# Nanobody replacements at the Ig-like V-type domain of pregnancy-specific beta-1-glycoprotein 5

The starting design is a 114-residue nanobody modelled against one face of the Ig-like V-type domain of human pregnancy-specific beta-1-glycoprotein 5. All structures, and every verdict on whether binding rises, falls or holds, come from computation rather than measurement.

Target sequence: QVTIEALPPKVSEGKDVLLLVHNLPQNLAGYIWYKGQLMDLYHYITSYVVDGQINIYGPAYTGRETVYSNASLLIQNVTREDAGSYTLHIIKRGDRTRGVTGYFTFNLYL

Starting nanobody: QVQLVESGGGLVQVGGSLRLSCVVSGSYSGLSFMGWYRQAPGKRREMVADIDFNGNARYAGSVKGRFTISRDNAKKTSYLQMNNVKPEDTGVYYCRLIASGDYWGQGTQVTVSS

Modelled complex:
């Protein structure tokens, strides 16, 4: 089961946070990160396509996010707007179903 | 059910042109990343071109300058315009959609004759 944790677990405004992904399945086609719980165009931050190692940036991308090959998401210089829920959608190669979804929520600490 | 249906394949003379279309039907969420791949007999399936949601296109070196990928998001369709075709372009062309899942079409045959 895919799990996500924040590093550091308590992040303050202006600092960096890594949303570290655990138990990533094998044989993946790509990953898609969304801000919030809805997986639609307006919440789409960024994605990674394994074939060709392609980074694709969506309407919710702020320029402060980096996705890594292990699907983890770095958010630099965190703002109040960055706090809240995140959705990771993982697409297995050749899988015609809705793949695997991970959810995570973080709050800022003073 | 998500289905990808290719069309436009067939016989084309060396130096000619052909336009492939891929229509996506069914419900999918998010995304999307669309691509065209090809496979000659006895060879591995290889990337030909792909295009992201924002319209940024990438090409295999063997087709750059000759092929153009495009997409129509309203029609859920991708296109591959093949110009100045060569014998090595012969193969089965498959469209791909990476969205809520990783979907492939059944393929359309392109045969380049001299």
């Amino acid at each position: 089961q895919v799990t996500i944790e924040a590093l550091p677990p308590k992040v303050s405004e202006g600092k960096d946070v890594l949303l570290l992904v655990h138990n990533l399945p094998q044989n993946l086609a790509g990953y898609i990160w969304y801000k919030g719980q809805l997986m639609d165009l307006y919440h789409y931050i960024t994605s990674y396509v394994v074939d060709g190692q392609i980074n694709i940036y969506g309407p919710a991308y702020t320029g402060r996010e980096t996705v890594y090959s292990n699907a983890s998401l770095l958010i630099q210089n965190v703002t109040r707007e960055d706090a809240g829920s995140y959705t990771l959608h993982i697409i297995k190669r050749g899988d015609r179903t809705r793949g695997v979804t991970g959810y995570f929520t973080f709050n800022l600490y003073l | 059910q998500v289905q990808l249906v290719e069309s436009g394949g067939g016989l084309v003379q060396v130096g000619g042109s052909l336009r492939l279309s891929c229509v996506v039907s069914g419900s999918y969420s998010g995304l999307s990343f669309m691509g065209w791949y090809r496979q000659a007999p006895g060879k591995r399936r290889e990337m030909v071109a792909d295009i992201d949601f924002n319209g940024n296109a990438r090409y295999a070196g063997s087709v750059k300058g000759r092929f153009t990928i495009s997409r129509d998001n309203a029609k859920k369709t991708s296109y591959l315009q093949m110009n100045n075709v060569k014998p090595e372009d012969t193969g089965v062309y498959y469209c791909r959609l990476i969205a809520s899942g990783d979907y492939w079409g059944q393929g359309t045959q392109v045969t380049v004759s001299s």

Numbering is sequential along each chain and follows no antibody scheme. Residues belong to the nanobody unless labelled as the target's.

In CDR1, Phe33 rests on target Val49, Ile54 and Ile56. CDR2 also touches both isoleucines and reaches target Leu41 and Tyr57. CDR3 runs past target His89 and Ile91 to the loop spanning Arg93 to Arg96. Each mutant is made from, and compared with, the best design so far, called the working design.

## Mutant 1

S29L + F33M + D102V comes out far behind in the prediction, with no reliable binding mode. Originally, Ser29 hydrogen-bonds to target Arg98, Phe33 covers the hydrophobic patch, and Asp102 hydrogen-bonds to the backbone of target Gly94. Leucine and valine lack polar side chains, which may contribute.

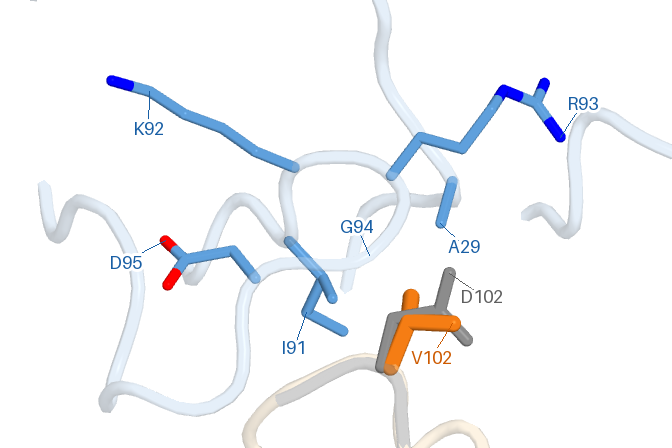
D102V, overlaid on the earlier pose near target Arg93, Gly94 and Asp95, with the old side chain gray, the new one orange and target residues blue. Dashes in these pictures mark polar contacts in a single prediction; only those that persist from model to model count as bonds in the text.

## Mutant 2

M34L + R58Y + I98W is a much poorer predicted binder. Position 34 stays off the interface, Tyr58 adds target Ile56, and Trp98 spreads from target Ile91 across Ala29 to Tyr31 and Val49. However, Phe33 leaves target Val49 and Ile54, and Asn54 loses its hydrogen bond to the target Tyr57 backbone. The bulky indole may displace its neighbours.

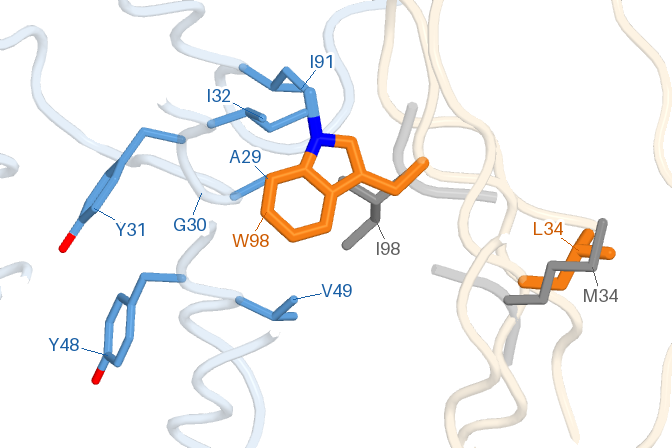
I98W and M34L, with target Ala29, Tyr31, Val49 and Ile91.

## Mutant 3

R58K + Y103W is expected to reduce affinity sharply, and its placement is uncertain. Arg58 normally lies against target Ile54, while Tyr103 contacts target Arg96 and hydrogen-bonds to its backbone. Keeping the charge and the aromatic character appears insufficient.

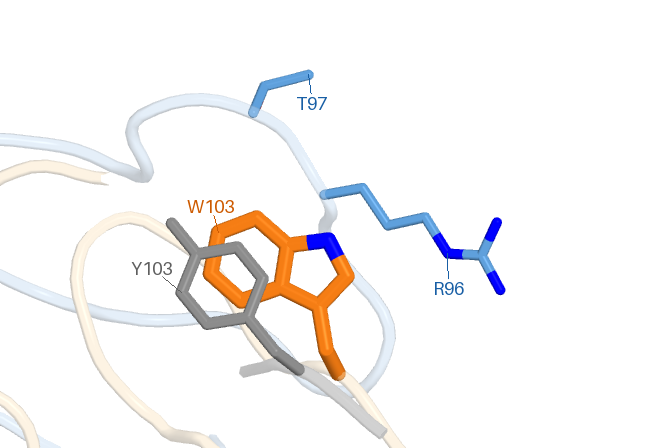
Y103W beside target Arg96 and Thr97.

## Mutant 4

F53I + S100E comes out ahead in the prediction and becomes the working design. In CDR2, Ile53 only grazes target Leu41, where phenylalanine made fuller contact. In CDR3, Glu100 keeps the backbone hydrogen bond to target His89, and elsewhere Leu31 gains target Ile32. A carboxylate near target Arg98 is plausibly favorable, although neither replacement is isolated.

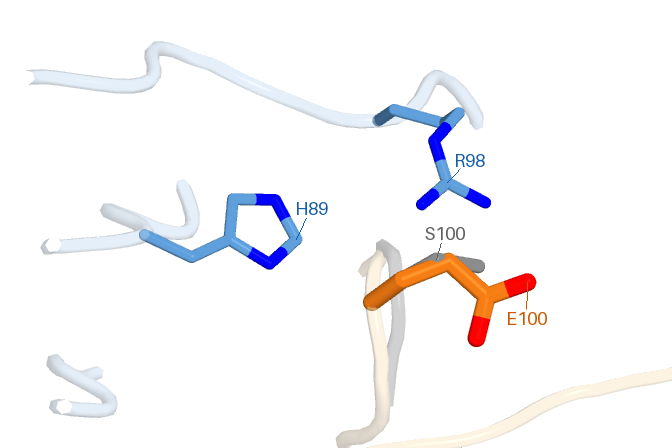
S100E with target His89 and Arg98.

## Mutant 5

S29G + L31M + F33Y is a better predicted binder, and these CDR1 replacements are carried forward. Position 29 gives up a marginal contact with target Met39. Met31 keeps target Ile32 but trades Val49 and Ile56 for Tyr44 and Ser47, while Tyr33 retains target Val49 and Ile54. Arg58 gains a hydrogen bond to the target Gly52 backbone. The loop may now spread more effectively across this face.

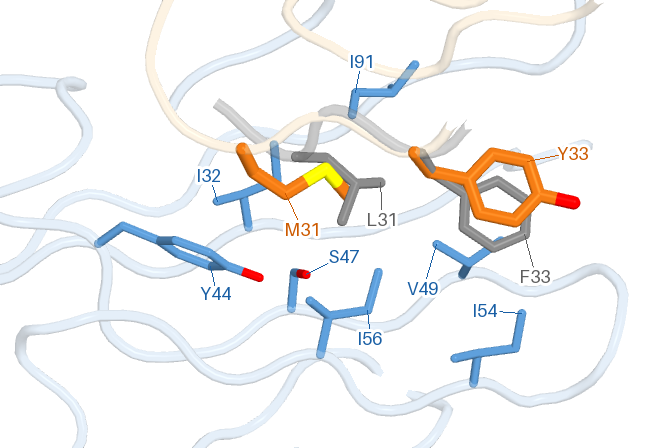
L31M and F33Y among target Ile32, Tyr44, Ser47, Val49 and Ile54.

## Mutant 6

With G30M + D50V + N54W, predicted affinity falls steeply. Trp54 keeps the hydrogen bond to target Tyr57 and adds Leu41 and Pro59, and position 50 still only skims target Ile54. Met30 finds no stable partner, and Met31 loses target Ile32 and Ser47. The added CDR2 contact apparently fails to offset a disturbed CDR1.

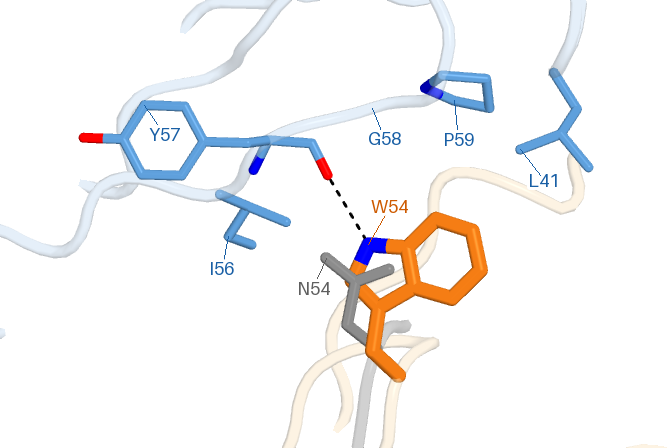
N54W near target Leu41, Tyr57 and Pro59.

## Mutant 7

M31V + A99F + Y103E comes out behind in the prediction. The shorter Val31 touches target Leu41 and Tyr44 but misses Ile32 and Ser47, and Phe99, like alanine, makes only glancing contact. Glu103 exchanges the hydrogen bond to the target Arg96 backbone for a salt bridge with that residue. Lost reach in CDR1 may outweigh the new charge pair.

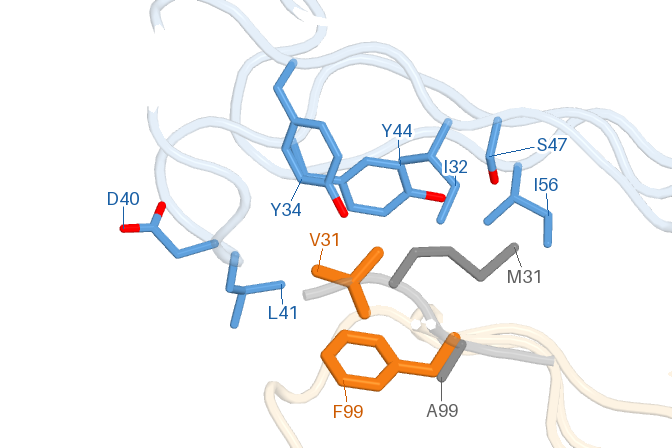
M31V and A99F, with target Ile32, Leu41, Tyr44 and Ser47.

## Mutant 8

R96K + I98V + E100H is a far poorer predicted binder, without a dependable orientation. In the working design, Arg96 forms a salt bridge with target Asp51, Ile98 contacts target Ile91, and Glu100 now pairs with target Arg98. Lysine and valine may be too short, and histidine lacks the negative charge.

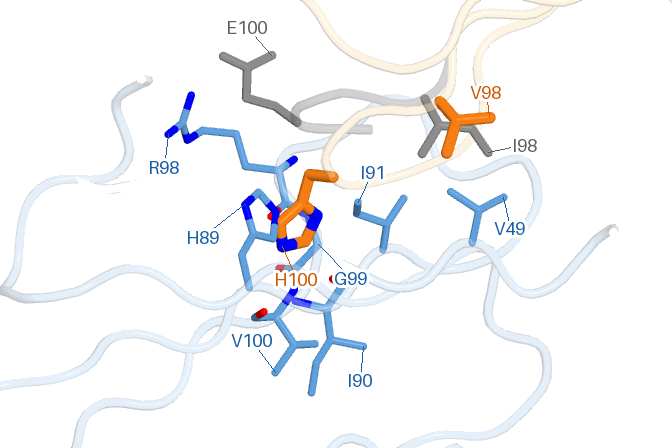
E100H and I98V, overlaid on the earlier pose near target Val49, His89, Ile91 and Arg98.

## Mutant 9

I98W + E100S is expected to reduce affinity greatly, and the model cannot place it securely. Serine removes the charge facing target Arg98, but was accommodated in the starting design. Suspicion therefore falls more on tryptophan crowding the site beside target Ile91, as it may in mutant 2.

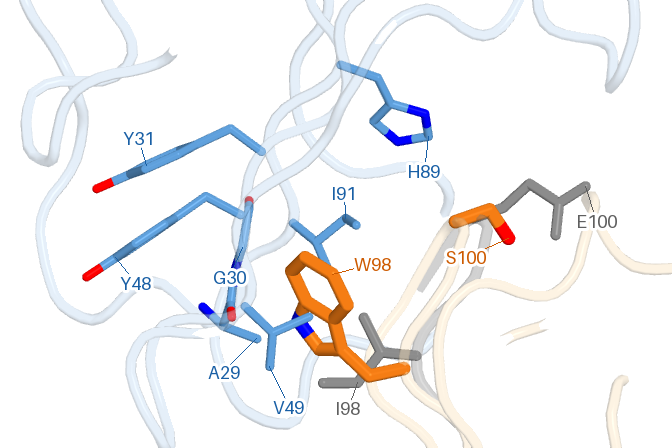
E100S and I98W, overlaid on the earlier pose near target Val49, His89 and Ile91.

## Mutant 10

The prediction puts R96E + E100R + Y103E far behind, with no well-defined complex. Glu96 would face target Asp51 and Arg100 would face target Arg98, probably turning salt bridges into repulsions. Tyr103's ring contact with target Arg96 is also removed.

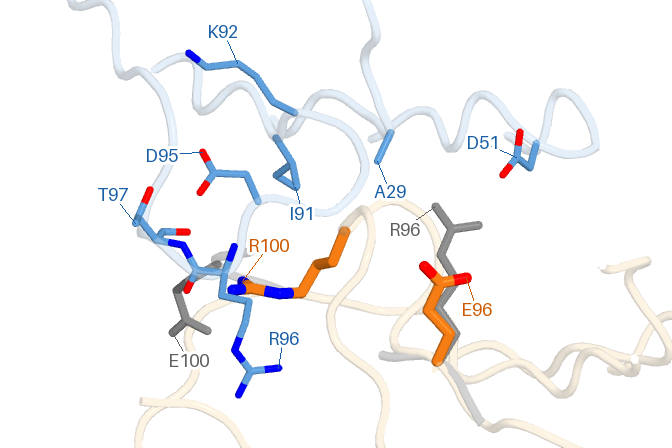
E100R and R96E, overlaid on the earlier pose near target Asp51, Ile91 and Arg96.

## Mutant 11

D52G + R96F + Y103F is a much weaker predicted binder, and its position is unresolved. Glycine removes the side chain touching target Ile56. Phenylalanine cannot pair with target Asp51 at position 96, and lacks the hydroxyl near the target Arg96 backbone at position 103. Any of these losses could contribute.

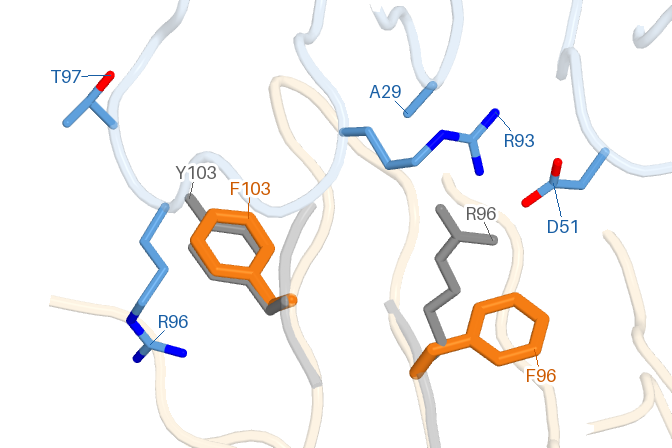
R96F and Y103F, overlaid on the earlier pose near target Asp51, Arg93 and Arg96.

## Mutant 12

G29S + G30Y + S32H is expected to enhance affinity and becomes the working design. Ser29 merely brushes target Met39. Where glycine made faint contact, Tyr30 lies against target Tyr34, Asp40, Leu41 and Tyr44, hydrogen-bonding to Tyr34. Position 32, previously unengaged, takes over target Ile32, Tyr44 and Ser47 from Met31, and its histidine hydrogen-bonds to the latter two. Rings with polar groups seem to suit this hydroxyl-rich surface.

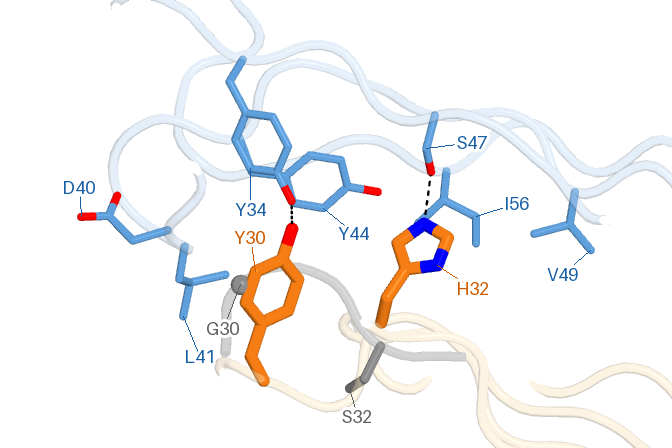
G30Y and S32H with target Tyr34, Leu41, Tyr44 and Ser47, the old binder overlaid on the new pose.

## Mutant 13

Y30I + Y33R + R96H comes out far behind in the prediction. Ile30 loses target Tyr34, Arg33 keeps target Val49 but loses Ile54, and His96 no longer reaches target Asp51. Arg58 also loses its hydrogen bond to target Gly52. Every CDR is affected, so the cost may be shared.

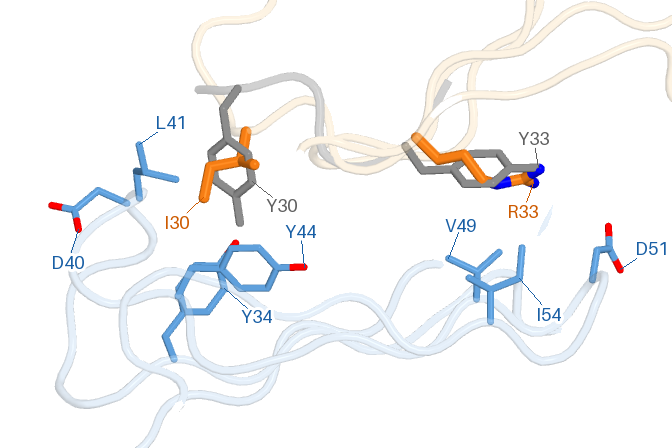
Y30I and Y33R near target Tyr34, Tyr44, Val49 and Ile54.

## Mutant 14

Y30F + A99W leaves predicted affinity about the same and is not adopted. Phe30 covers the same residues as tyrosine without the hydrogen bond to target Tyr34, suggesting that the ring matters more than the hydroxyl. Despite its size, Trp99 only skims target Ile32, Tyr34, His89 and Ile91.

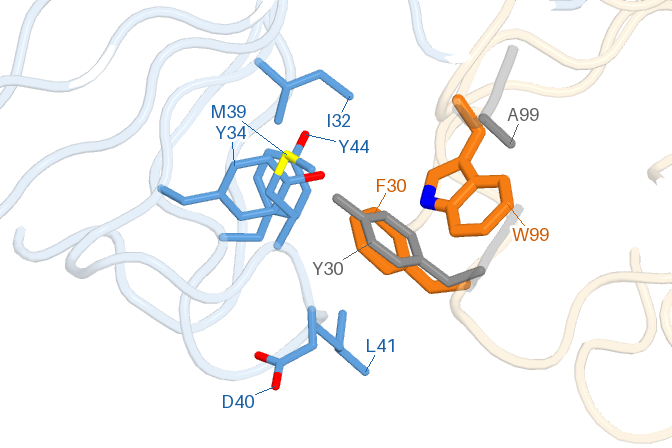
Y30F and A99W, with target Ile32, Tyr34, Leu41 and Tyr44.

## Mutant 15

S29T + A99G + D102Y is expected to reduce affinity severely, and no trustworthy arrangement emerges. Ser29 and Ala99 make only light contacts, whereas Asp102 fits against target Ala29 and the Arg93 to Asp95 loop. Tyrosine may not fit there, and Gly99 may loosen CDR3.

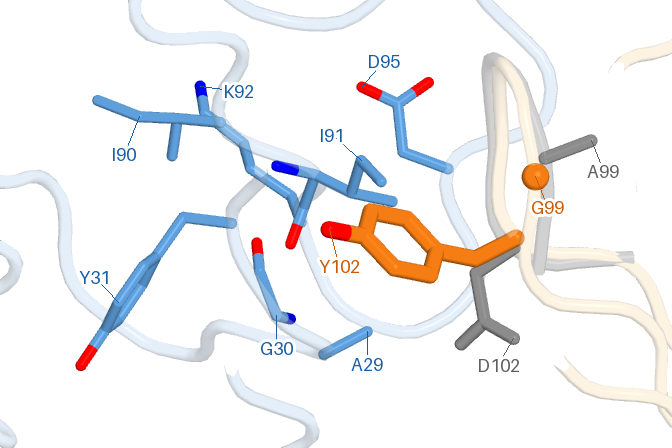
D102Y and A99G, overlaid on the earlier pose near target Ala29, Ile91 and Asp95.

## Mutant 16

E100H + Y103H is roughly level in the prediction, so the working design stands. His100 keeps the backbone hydrogen bond to target His89 and trades contact with target Arg98 for a hydrogen bond to the target Arg96 backbone. His103 loses its own bond to that backbone but stays against the residue. These shifts may balance, and the tolerance of His100 points to R96K or I98V in mutant 8.

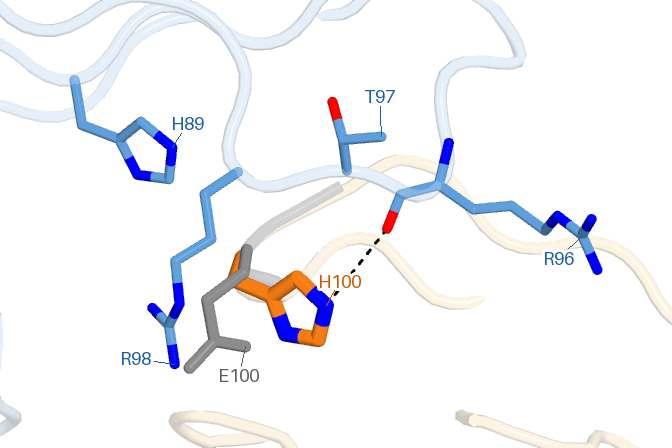
E100H among target His89, Arg96, Thr97 and Arg98.

## Mutant 17

H32Y + R58F + G101Q is a far poorer predicted binder, with no convincing fit. Tyrosine may be too long for the His32 site between target Ile32, Tyr44 and Ser47. Phe58 cannot reproduce arginine's hydrogen bond to target Gly52, and Gln101 adds bulk where glycine grazes target Ile91, Asp95 and Thr97.

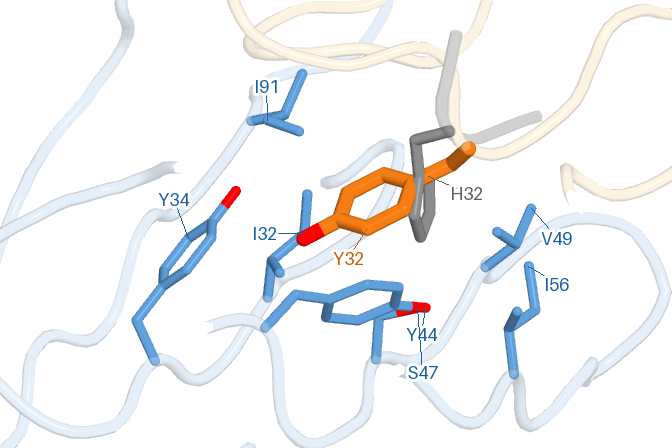
H32Y, overlaid on the earlier pose near target Ile32, Tyr44 and Ser47.

## Mutant 18

A99P + E100R falls far behind in the prediction and cannot be reliably positioned. Proline may distort CDR3 beside the backbone hydrogen bond from position 100 to target His89. Arginine again brings a positive charge toward target Arg98.

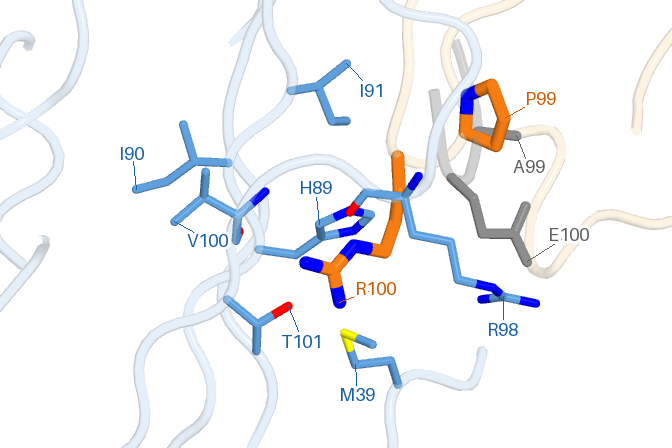
E100R and A99P, overlaid on the earlier pose near target His89, Ile91 and Arg98.

## The final design and what the predictions favor

Mutant 12 is the best design overall, a far better predicted binder than the start, with a confidently modelled interface. It carries G30Y + L31M + S32H + F33Y + F53I + S100E.

Final nanobody: QVQLVESGGGLVQVGGSLRLSCVVSGSYSYMHYMGWYRQAPGKRREMVADIDINGNARYAGSVKGRFTISRDNAKKTSYLQMNNVKPEDTGVYYCRLIAEGDYWGQGTQVTVSS

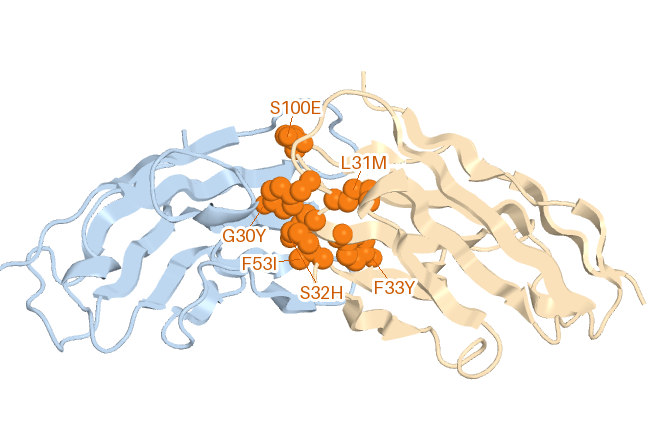
The whole final complex, with the target pale blue, the nanobody pale orange and side chains that differ from the start as orange spheres.

Because replacements came in groups, individual preferences remain inferences. In CDR1, the predictions favor an aromatic ring at position 30 against target Tyr34, Leu41 and Tyr44, a compact hydrogen-bonding histidine at 32 beside target Tyr44 and Ser47, and an aromatic at 33 over target Val49 and Ile54. In CDR2, they favor keeping Asp52 against target Ile56, Asn54 at the target Tyr57 backbone, and Arg58 by target Gly52 and Ile54.

In CDR3, they favor Arg96 paired with target Asp51, a medium-sized hydrophobic Ile98 by target Val49, and Asp102 at the target Gly94 backbone. Position 100 bonds to target His89 through its backbone and appears to accept glutamate or histidine, while position 103 suits a ring against target Arg96.

The predictions disfavor replacing Arg58, Arg96 or Asp102, and placing tryptophan at 98 or arginine at 100. Every mutant with one of these changes comes out far behind.